Q: How can a nanobody grip a surface that mixes charged arginines, flat aromatic rings and a polar loop? That is the problem posed by this site on a PadR family transcriptional regulator from Bacillota.

The target sequence is: MHRSGRIIELSLLTLLRKDDGYGYKLANDLIMYNLIDKSVNIGVIYRALRNLENKGFINSYWEDNDNGPNKRIYRINEKGVIEINHMLELLKERRKHIDTIINLNSNLED

The starting nanobody is: QVQLQESGGGLVQAGGSLRLSCAASGNIDSIYDMGWYRQAPGKEREFVAAIYDNGNTKYADSVKGRFTISRDNAKNTVYLQMNSLKPEDTAVYYCASLDGYYWGQGTQVTVSS

The two are predicted to dock like this:
């Protein structure tokens, strides 16, 4: 999986930890939080949701819609919450390394 | 990228039947709920039928009992069997992913009285 794909997956799990949601709302929320660029193809978001479901981190169900097709709603499960915690620890270590590099350059200013 | 290609439209007399096909190609891993919509001249596009990845279906009240949506996963194709056609069914028919992101070009169905 590409690095940006892992961040998108973590972002989706994080949003779903807060509330169940359908794909279009999740995509808009990612943009609102500046977790993805507005130019990101929405198919990438749906692919990420499909991957998360196939890995067993989320489930989906249908919500009735009187005026059209039923909406597919995604829900995080317990395995997904465990995965968030794992991914967060990896991200925190990356943040520490980035901070170190930034601080080293700040100390080298002439 | 996903491309959706409709076929099977045409002119048919009232009471007749047509079968529309929608072939999906490209990176189709990202779509699994599909549907048909239609738009008559001067009217808003309306929902016709949906098929979900578990095989469940849903129909607009105006076509229920006359139209049947189905899919062939081996061919990545969705079908709309339209029976007992009425002049009111005259429209451009569009295949689409139910999230609204991917749309076909449309195929004209004309039902004459």
């Amino acid at each position: 999986m590409h690095r940006s794909g892992r961040i998108i997956e973590l972002s989706l799990l994080t949003l779903l930890r807060k509330d169940d949601g359908y794909g279009y709302k999740l995509a808009n929320d990612l943009i609102m939080y500046n977790l993805i660029d507005k130019s990101v193809n929405i198919g990438v978001i749906y692919r990420a949701l499909r991957n998360l479901e196939n890995k067993g981190f989320i489930n989906s169900y249908w919500e009735d819609n009187d005026n059209g097709p039923n909406k597919r709603i995604y829900r995080i499960n317990e395995k997904g919450v465990i995965e968030i915690n794992h991914m967060l620890e990896l991200l925190k270590e990356r943040r520490k390394h980035i901070d170190t590099i930034i601080n080293l350059n700040s100390n080298l200013e002439d | 990228q996903v491309q959706l290609q409709e076929s099977g439209g045409g002119l048919v007399q009232a009471g007749g039947s047509l079968r529309l096909s929608c072939a999906a190609s490209g990176n189709i891993d990202s779509i699994y709920d599909m549907g048909w919509y239609r738009q008559a001249p001067g009217k808003e596009r309306e929902f016709v039928a949906a098929i979900y990845d578990n095989g469940n279906t849903k129909y607009a009240d105006s076509v229920k009992g006359r139209f049947t949506i189905s899919r062939d996963n081996a061919k990545n194709t969705v079908y709309l069997q339209m029976n007992s056609l009425k002049p009111e069914d005259t429209a451009v028919y569009y295949c689409a992913s139910l999230d609204g992101y991917y749309w076909g070009q449309g195929t004209q169905v004309t039902v004459s009285s």

A: It needs partners for the charges and polar groups, along with side chains shaped to lie against the rings. All structures and outcomes here are computed, and none is measured. Numbering runs sequentially along each chain, without an antibody scheme. Every substitution is in the binder, and each mutant is made from, and compared with, the best design so far.

Q: The first mutant changes Asn54 to Leu in CDR2 and Tyr101 to Pro in CDR3. Asn54 rests on target Trp62, while Tyr101 hydrogen-bonds to target Asn41 and lies against it and Ile42. What happens?

A: It ranks worse, and the starting design stays. No reliable binding arrangement emerges. Proline may constrain the loop awkwardly, or leucine may fit poorly, but the effects cannot be separated.

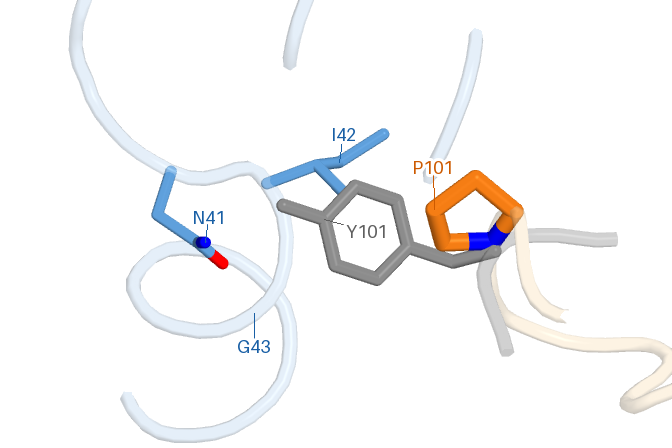
Tyr101 to Pro near target Asn41, Ile42 and Gly43, with the old side chain gray, the new one orange and target residues blue. These views use one predicted model apiece and draw its polar contacts as dashes; the text goes by what most predictions agree on, which may be fewer bonds.

Q: What about Ile28 to Thr, Tyr32 to Phe, Leu98 to Asp and Asp99 to Glu? In CDR1, Ile28 has no lasting contact, while Tyr32 lies against target Arg50 and Arg72 and hydrogen-bonds to Tyr74. In CDR3, Leu98 touches target Pro69, and Asp99 touches target Tyr46.

A: The combination is predicted to be damaging and is dropped. Its placement is uncertain, though putting a charge against the nonpolar ring of Pro69 is one plausible cost.

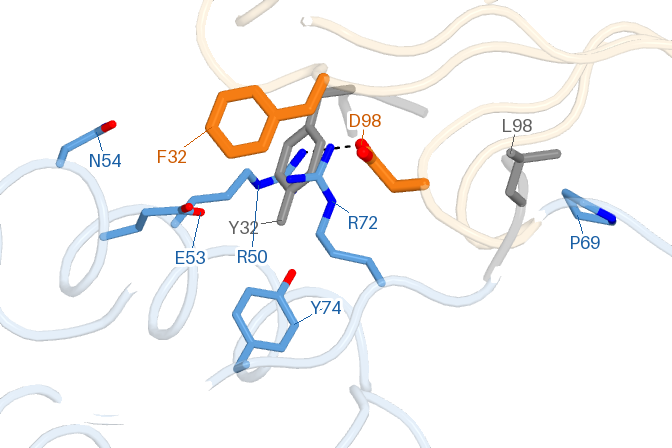
Tyr32 to Phe and Leu98 to Asp, with target Arg50, Pro69, Arg72 and Tyr74.

Q: Suppose Asp99 goes to Ser and Tyr101 to Gly, changing the residues against target Tyr46 and against target Asn41 and Ile42.

A: This ranks better and becomes the best design so far. Ser99 still sits against Tyr46, while Gly101 only grazes Ile42. The tyrosine's contacts appear dispensable. Smaller side chains may let CDR3 settle more easily, but the contacts alone do not explain the gain.

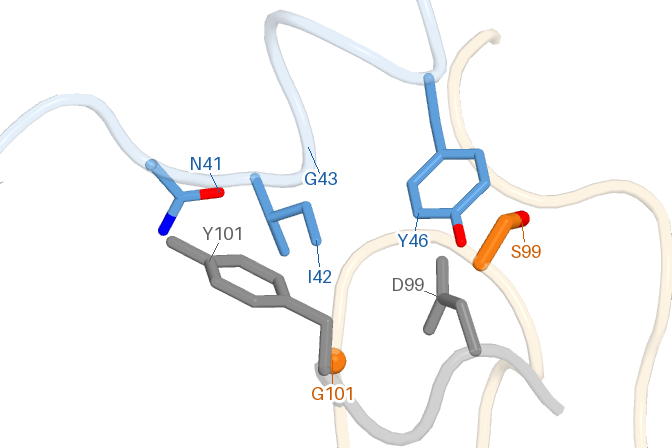
Tyr101 to Gly and Asp99 to Ser, with target Asn41, Ile42 and Tyr46.

Q: Next come Tyr32 to Asp, Tyr52 to Gln, Asn54 to Val and Gly100 to Phe. Tyr32 meets target Arg50, Arg72 and Tyr74, and Asn54 meets Trp62. Tyr52, in CDR2, lies on target Trp62 and Asn70 and hydrogen-bonds to the Asn70 backbone. Gly100 skims the target's Asn41 to Tyr46 stretch.

A: The predicted loss is large, so none is kept. The complex has no dependable geometry. Removing both tyrosine rings probably sacrifices broad packing surfaces, although the other substitutions may contribute.

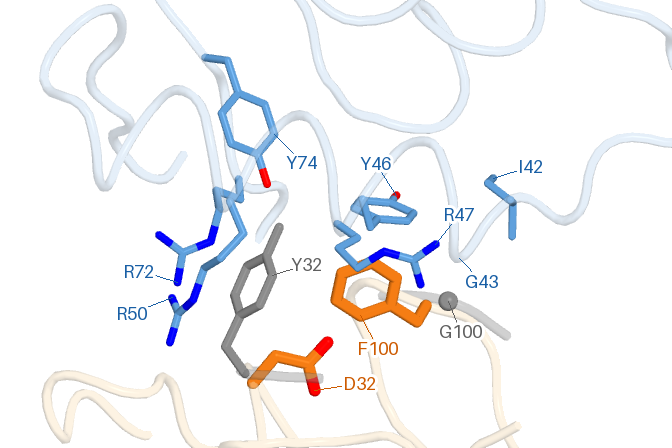
Gly100 to Phe and Tyr32 to Asp, laid onto the earlier design's pose near target Tyr46, Arg50 and Arg72.

Q: And Tyr32 to Trp alone, at the position against target Arg50, Arg72 and Tyr74?

A: It is predicted to be tolerated, ranking about the same, and Tyr32 stays. The tryptophan lies against target Tyr46 and Arg50, without the Arg72 contact or the bond to Tyr74. Binder Tyr52 also stops packing against target Asn70. The new contacts seem roughly to offset those given up.

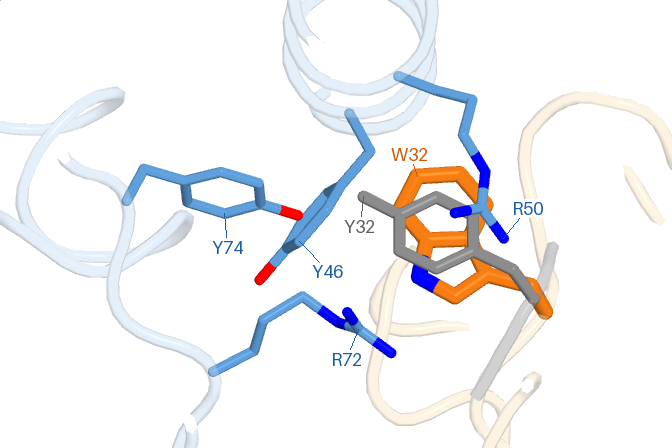
Tyr32 to Trp among target Tyr46, Arg50, Arg72 and Tyr74.

Q: Ser30, in CDR1, sits against Gly43 and Arg47 on a target helix. What does Ser30 to Ile do?

A: The modelled interaction is essentially unchanged, so serine stays. Isoleucine touches the same residues, and binder Asp29 gains a salt bridge to target Arg47. In this setting, neither the extra bulk nor that ion pair brings a net benefit.

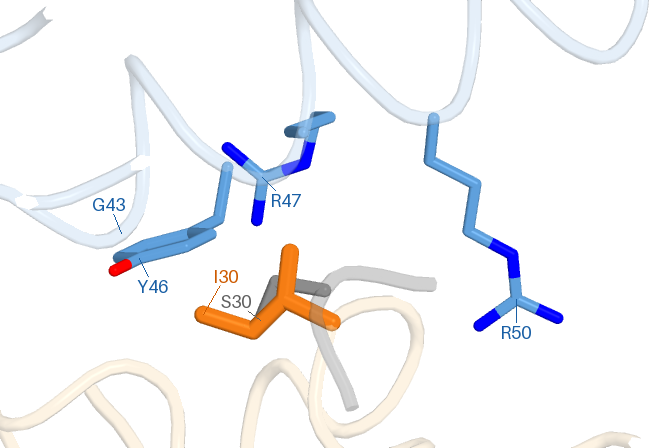
Ser30 to Ile beside target Gly43, Tyr46, Arg47 and Arg50.

Q: Take Asp29 to Asn, Tyr52 to Asn, Gly100 to Thr and Tyr102 to Phe. Tyr52 holds target Trp62 and Asn70. The others make only glancing contact, Asp29 with target Arg50, and Gly100 and Tyr102 around target Asn41 and Gly43.

A: This mutant ranks far worse and is set aside, with no trustworthy fit. Tyr52 is the natural suspect, since asparagine has neither its ring nor its reach, but it is not changed alone.

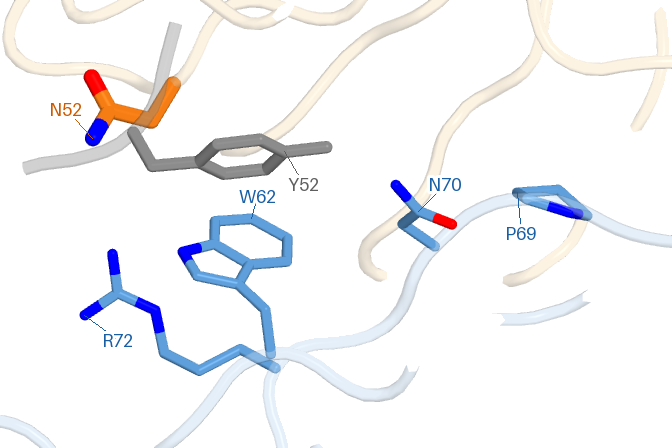
Tyr52 to Asn near target Trp62, Pro69 and Asn70.

Q: How about Ser30 to Gln, beside target Gly43 and Arg47, with Tyr52 to Leu, beside target Trp62 and Asn70?

A: The modelled interaction gets much weaker, and the pair is discarded. How it would dock is unclear. Leucine is hydrophobic but lacks a flat face and a hydroxyl, so position 52 may need both. Gln30 could also be responsible.

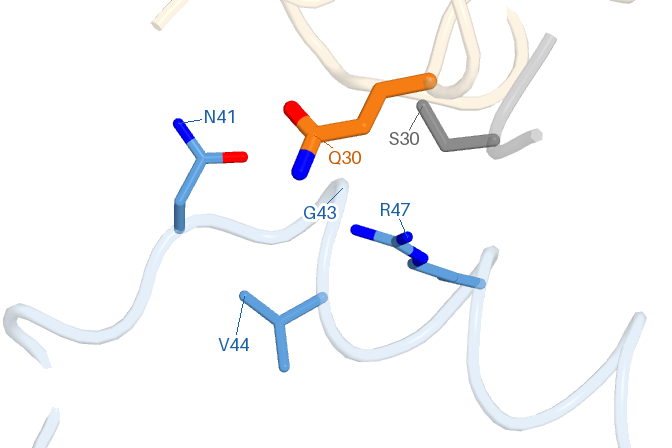
Ser30 to Gln near target Gly43, Val44 and Arg47.

Q: Consider Ser30 to Asp, Tyr32 to Asp, Ala50 to Leu and Asp53 to Gln. Ser30 touches target Gly43 and Arg47, and Tyr32 target Arg50, Arg72 and Tyr74. In CDR2, Ala50 brushes target Pro69, and Asp53 forms salt bridges with target Arg50 and Arg72.

A: They are predicted to be severely damaging and are not retained. No convincing complex forms. Adding acids near arginines does not suffice here, perhaps because a ring and existing salt bridges go, or because Leu50 crowds the interface.

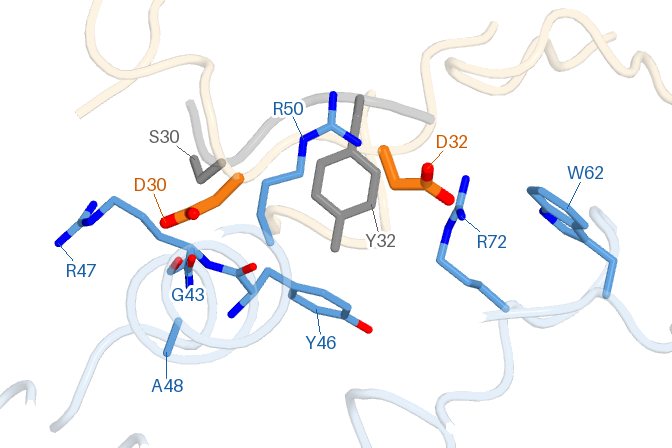
Tyr32 to Asp and Ser30 to Asp, laid onto the earlier design's pose near target Arg47, Arg50 and Arg72.

Q: What if Tyr32 to Trp, at the target's Arg50, Arg72 and Tyr74 patch, accompanies Lys58 to Leu? Lys58, in CDR2, lies along target Gly68 and Pro69 and hydrogen-bonds to Asn70 and the backbones of Asn65 and Gly68.

A: That ranks far worse, leaving the best design so far in place, and gives no settled orientation. Because Trp32 alone is tolerated, the evidence points to Leu58. Lysine's long chain carries an amino group to the target loop's oxygens, which leucine cannot do.

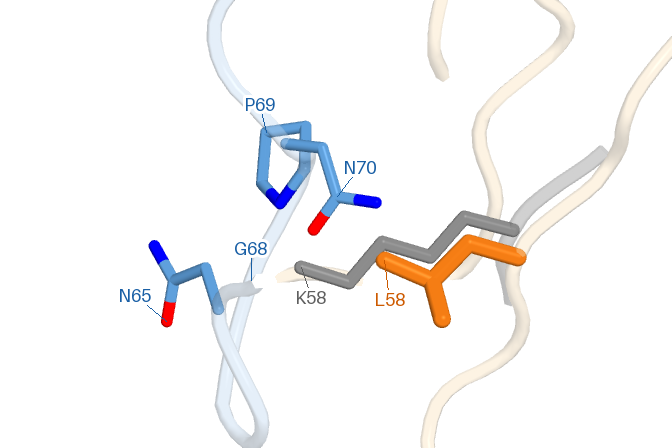
Lys58 to Leu beside target Asn65, Gly68, Pro69 and Asn70.

Q: Another mutant has Asp33 to Pro, Leu98 to Trp, Ser99 to Thr and Gly100 to Ala. Asp33, in CDR1, forms a salt bridge with target Arg72. Leu98 touches target Pro69, Ser99 touches target Tyr46, and Gly100 skims that same helix.

A: A large predicted loss rules it out. With no reliable structure, the cause is open: proline removes the charge facing Arg72, and tryptophan may be too bulky beside Pro69.

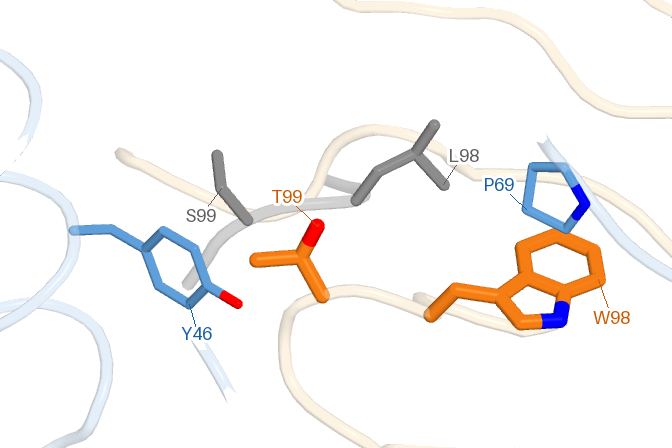
Ser99 to Thr and Leu98 to Trp, with target Tyr46 and Pro69.

Q: Now take Tyr32 to Trp, Asp53 to Asn, Ser99 to Asp and Gly100 to Pro. Tyr32 meets target Arg50, Arg72 and Tyr74, and Asp53 pairs with both of those arginines. Ser99 rests on target Tyr46, which Gly100 only brushes.

A: The set is predicted to be advantageous and becomes the best design so far. Trp32 lies against target Arg50 and Glu53, Asn53 hydrogen-bonds to Arg72, and Pro100 rests on Tyr46. Asp99 touches Tyr46, hydrogen-bonds to it and Tyr74, and bonds to Arg50 through its own backbone.

The starting design has Asp99 without those bonds, so its neighbours probably matter. Proline may hold CDR3 in a suitable shape, though no single substitution can take the credit.

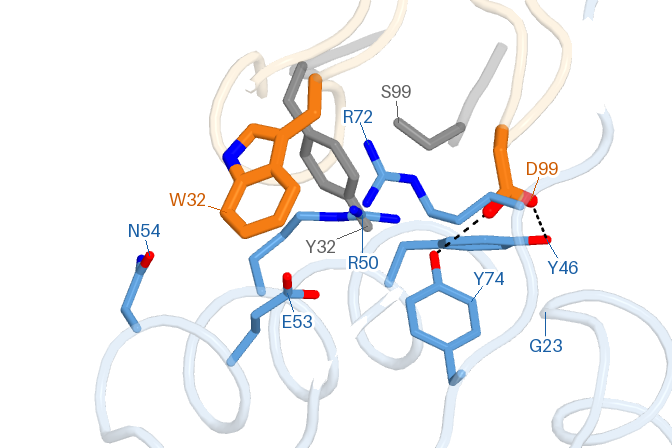
Tyr32 to Trp and Ser99 to Asp, with target Tyr46, Arg50, Glu53 and Tyr74.

Q: From there, what follows from Asn53 to Ile and Pro100 to Ile? Asn53 bonds to target Arg72, and Pro100 leans on target Tyr46.

A: The modelled interaction weakens sharply, so both earlier residues stay. The binder finds no clear position. Isoleucine's side chain cannot accept a hydrogen bond from arginine, nor does it restrain a backbone as proline does, and either could matter.

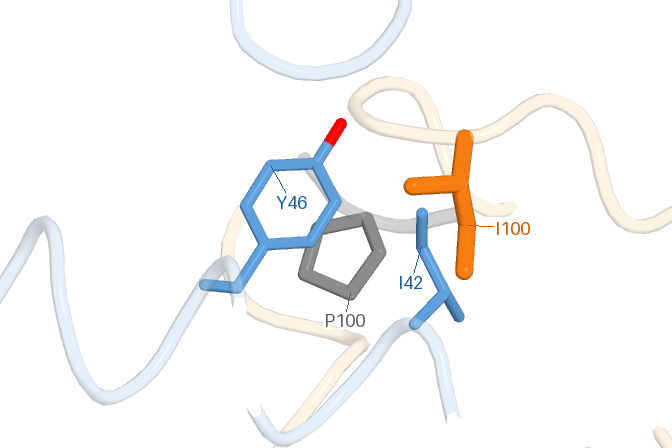
Pro100 to Ile near target Ile42 and Tyr46.

Q: What of Trp32 to His, against target Arg50 and Glu53, with Pro100 to Trp, against target Tyr46?

A: This ranks far worse and is not carried forward. The docking is too uncertain to show new contacts. Histidine offers less surface to Arg50, while tryptophan may overfill the space beside Tyr46.

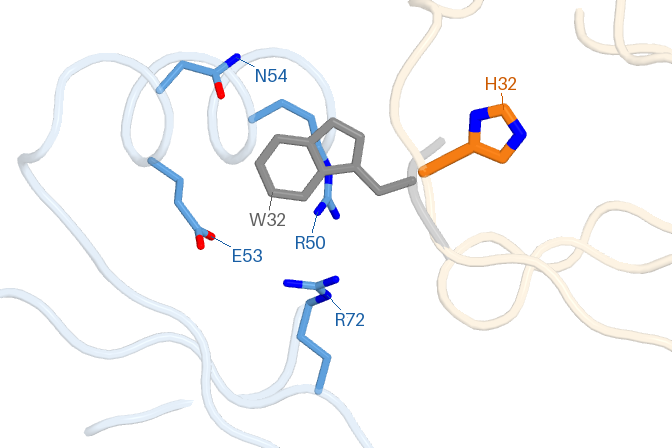
Trp32 to His, laid onto the earlier design's pose near target Arg50, Glu53 and Asn54.

Q: Asp99 is hydrogen-bonded to target Tyr46, Tyr74 and Arg50. How does Asp99 to Met fare?

A: It brings a large predicted loss, and aspartate stays. Methionine lies against target Tyr24 and Tyr46, and binder Pro100 gains contact with target Ile42, but the hydrogen bonds at position 99 disappear. In this loop, a carboxylate accepting bonds from tyrosine hydroxyls seems worth much more than added nonpolar contact.

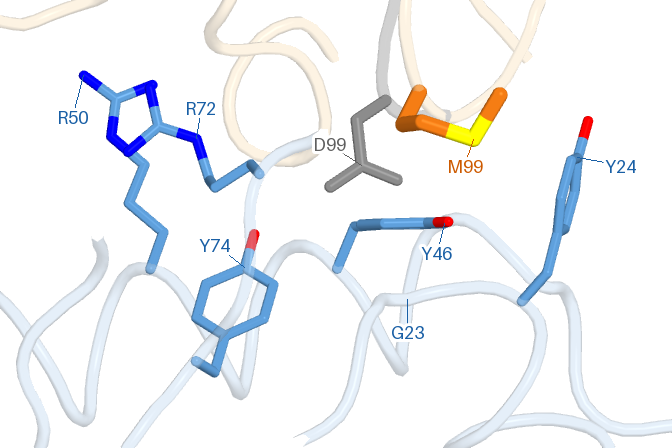
Asp99 to Met among target Tyr24, Tyr46, Arg50 and Tyr74.

Q: And Trp32 to Tyr with Asp33 to Thr? Trp32 covers target Arg50 and Glu53, and Asp33 pairs with target Arg72.

A: These are predicted to be highly damaging and are dropped, with no credible arrangement found. Tyrosine and tryptophan rank alike at 32 in an earlier setting, so suspicion falls on the lost salt bridge. It may matter especially now that position 53 is neutral.

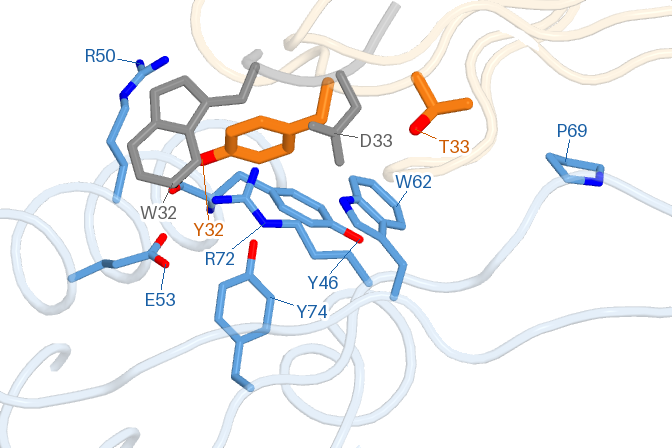
Trp32 to Tyr and Asp33 to Thr, with target Arg50, Glu53 and Arg72.

Q: In the best design so far, Ser30 touches target Gly43. What does Ser30 to Ile do here?

A: It ranks far better and is kept. Ile30 nestles against target Tyr46 and Arg47, and its backbone hydrogen-bonds to Arg50. Binder Lys58 gains a salt bridge to target Asp64, while binder Asp29 loses its packing on Arg47.

The same substitution is neutral in the earlier design. The intervening changes probably position CDR1 so that isoleucine can reach the tyrosine ring and the arginine's hydrocarbon stem.

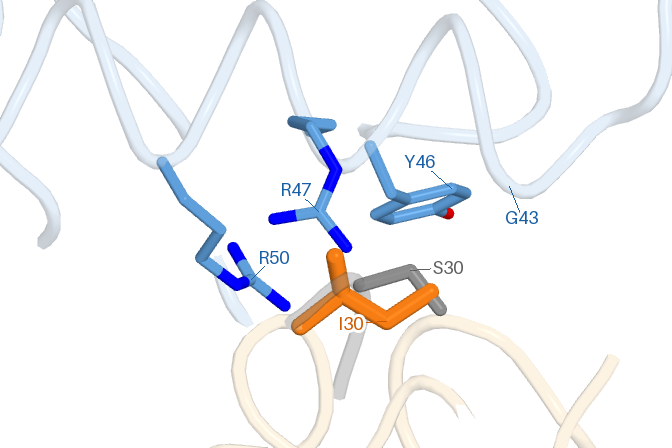
Ser30 to Ile with target Gly43, Tyr46, Arg47 and Arg50.

Q: What about Asp29 to Trp, Asp99 to Leu, Pro100 to Met and Gly101 to Ile? Asp29 grazes target Arg47 and Arg50, Asp99 bonds to target Tyr46, Tyr74 and Arg50, Pro100 rests on Tyr46, and Gly101 has no persistent contact.

A: The modelled interaction becomes much weaker, and the mutant is rejected. Its geometry is unresolved. Leucine, like methionine, cannot replace the carboxylate at 99, and the other bulky residues may add to the cost.

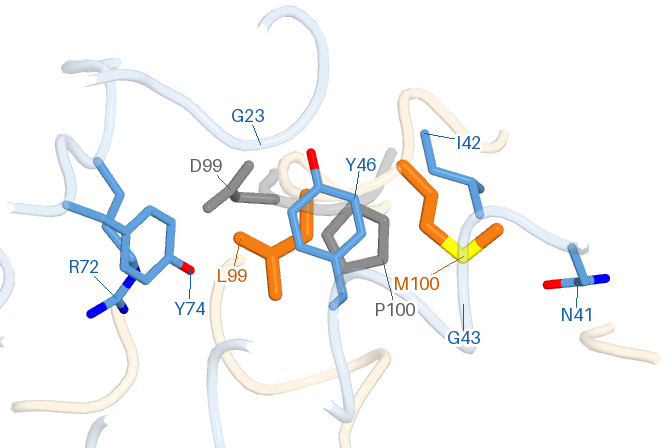
Asp99 to Leu and Pro100 to Met, with target Ile42, Tyr46 and Tyr74.

Q: Which design is best overall?

A: It is the one carrying Ser30 to Ile, Tyr32 to Trp, Asp53 to Asn, Gly100 to Pro and Tyr101 to Gly, with Asp99 restored. It ranks far better than the start, although its predicted interface is only moderately confident.

Its sequence is: QVQLQESGGGLVQAGGSLRLSCAASGNIDIIWDMGWYRQAPGKEREFVAAIYNNGNTKYADSVKGRFTISRDNAKNTVYLQMNSLKPEDTAVYYCASLDPGYWGQGTQVTVSS

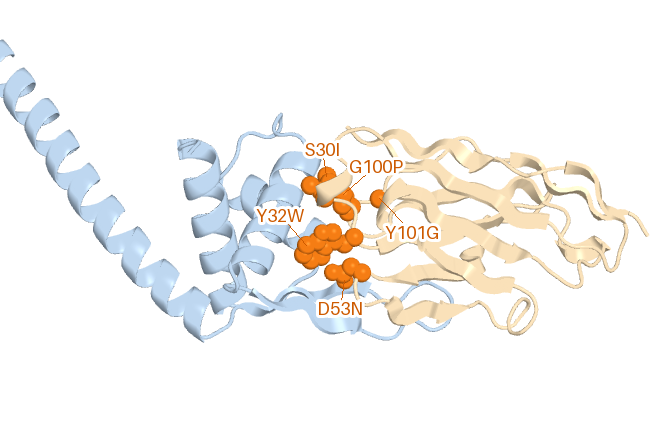
The whole final complex, with the target pale blue, the binder pale orange and side chains that differ from the start as orange spheres.

Q: What does this target want from a binder?

A: Along the target helix, the predictions favor branched, nonpolar Ile30 against Tyr46 and Arg47, and a large aromatic at binder position 32 over Arg50, Glu53 and Asn54. They favor binder Asp99 bonding to target Tyr46 and Tyr74, followed by compact Pro100 and Gly101. Target Arg72 is served by an acid at 33 and a hydrogen-bond acceptor at 53.

Across the target's strand and loop, they favor keeping binder Tyr52 and Asn54 on Trp62, Leu98 and framework Phe47 on Pro69, and Lys58 reaching Asp64 and the loop backbone. The evidence for Ile30 and Asp99 comes from single substitutions and depends on their surroundings, while the rest comes largely from combinations or contacts alone.

The predictions disfavor nonpolar replacements at 58 and 99 and, less certainly, removing the acid at 33, losing the rings at 32 and 52, or putting bulky side chains at 100.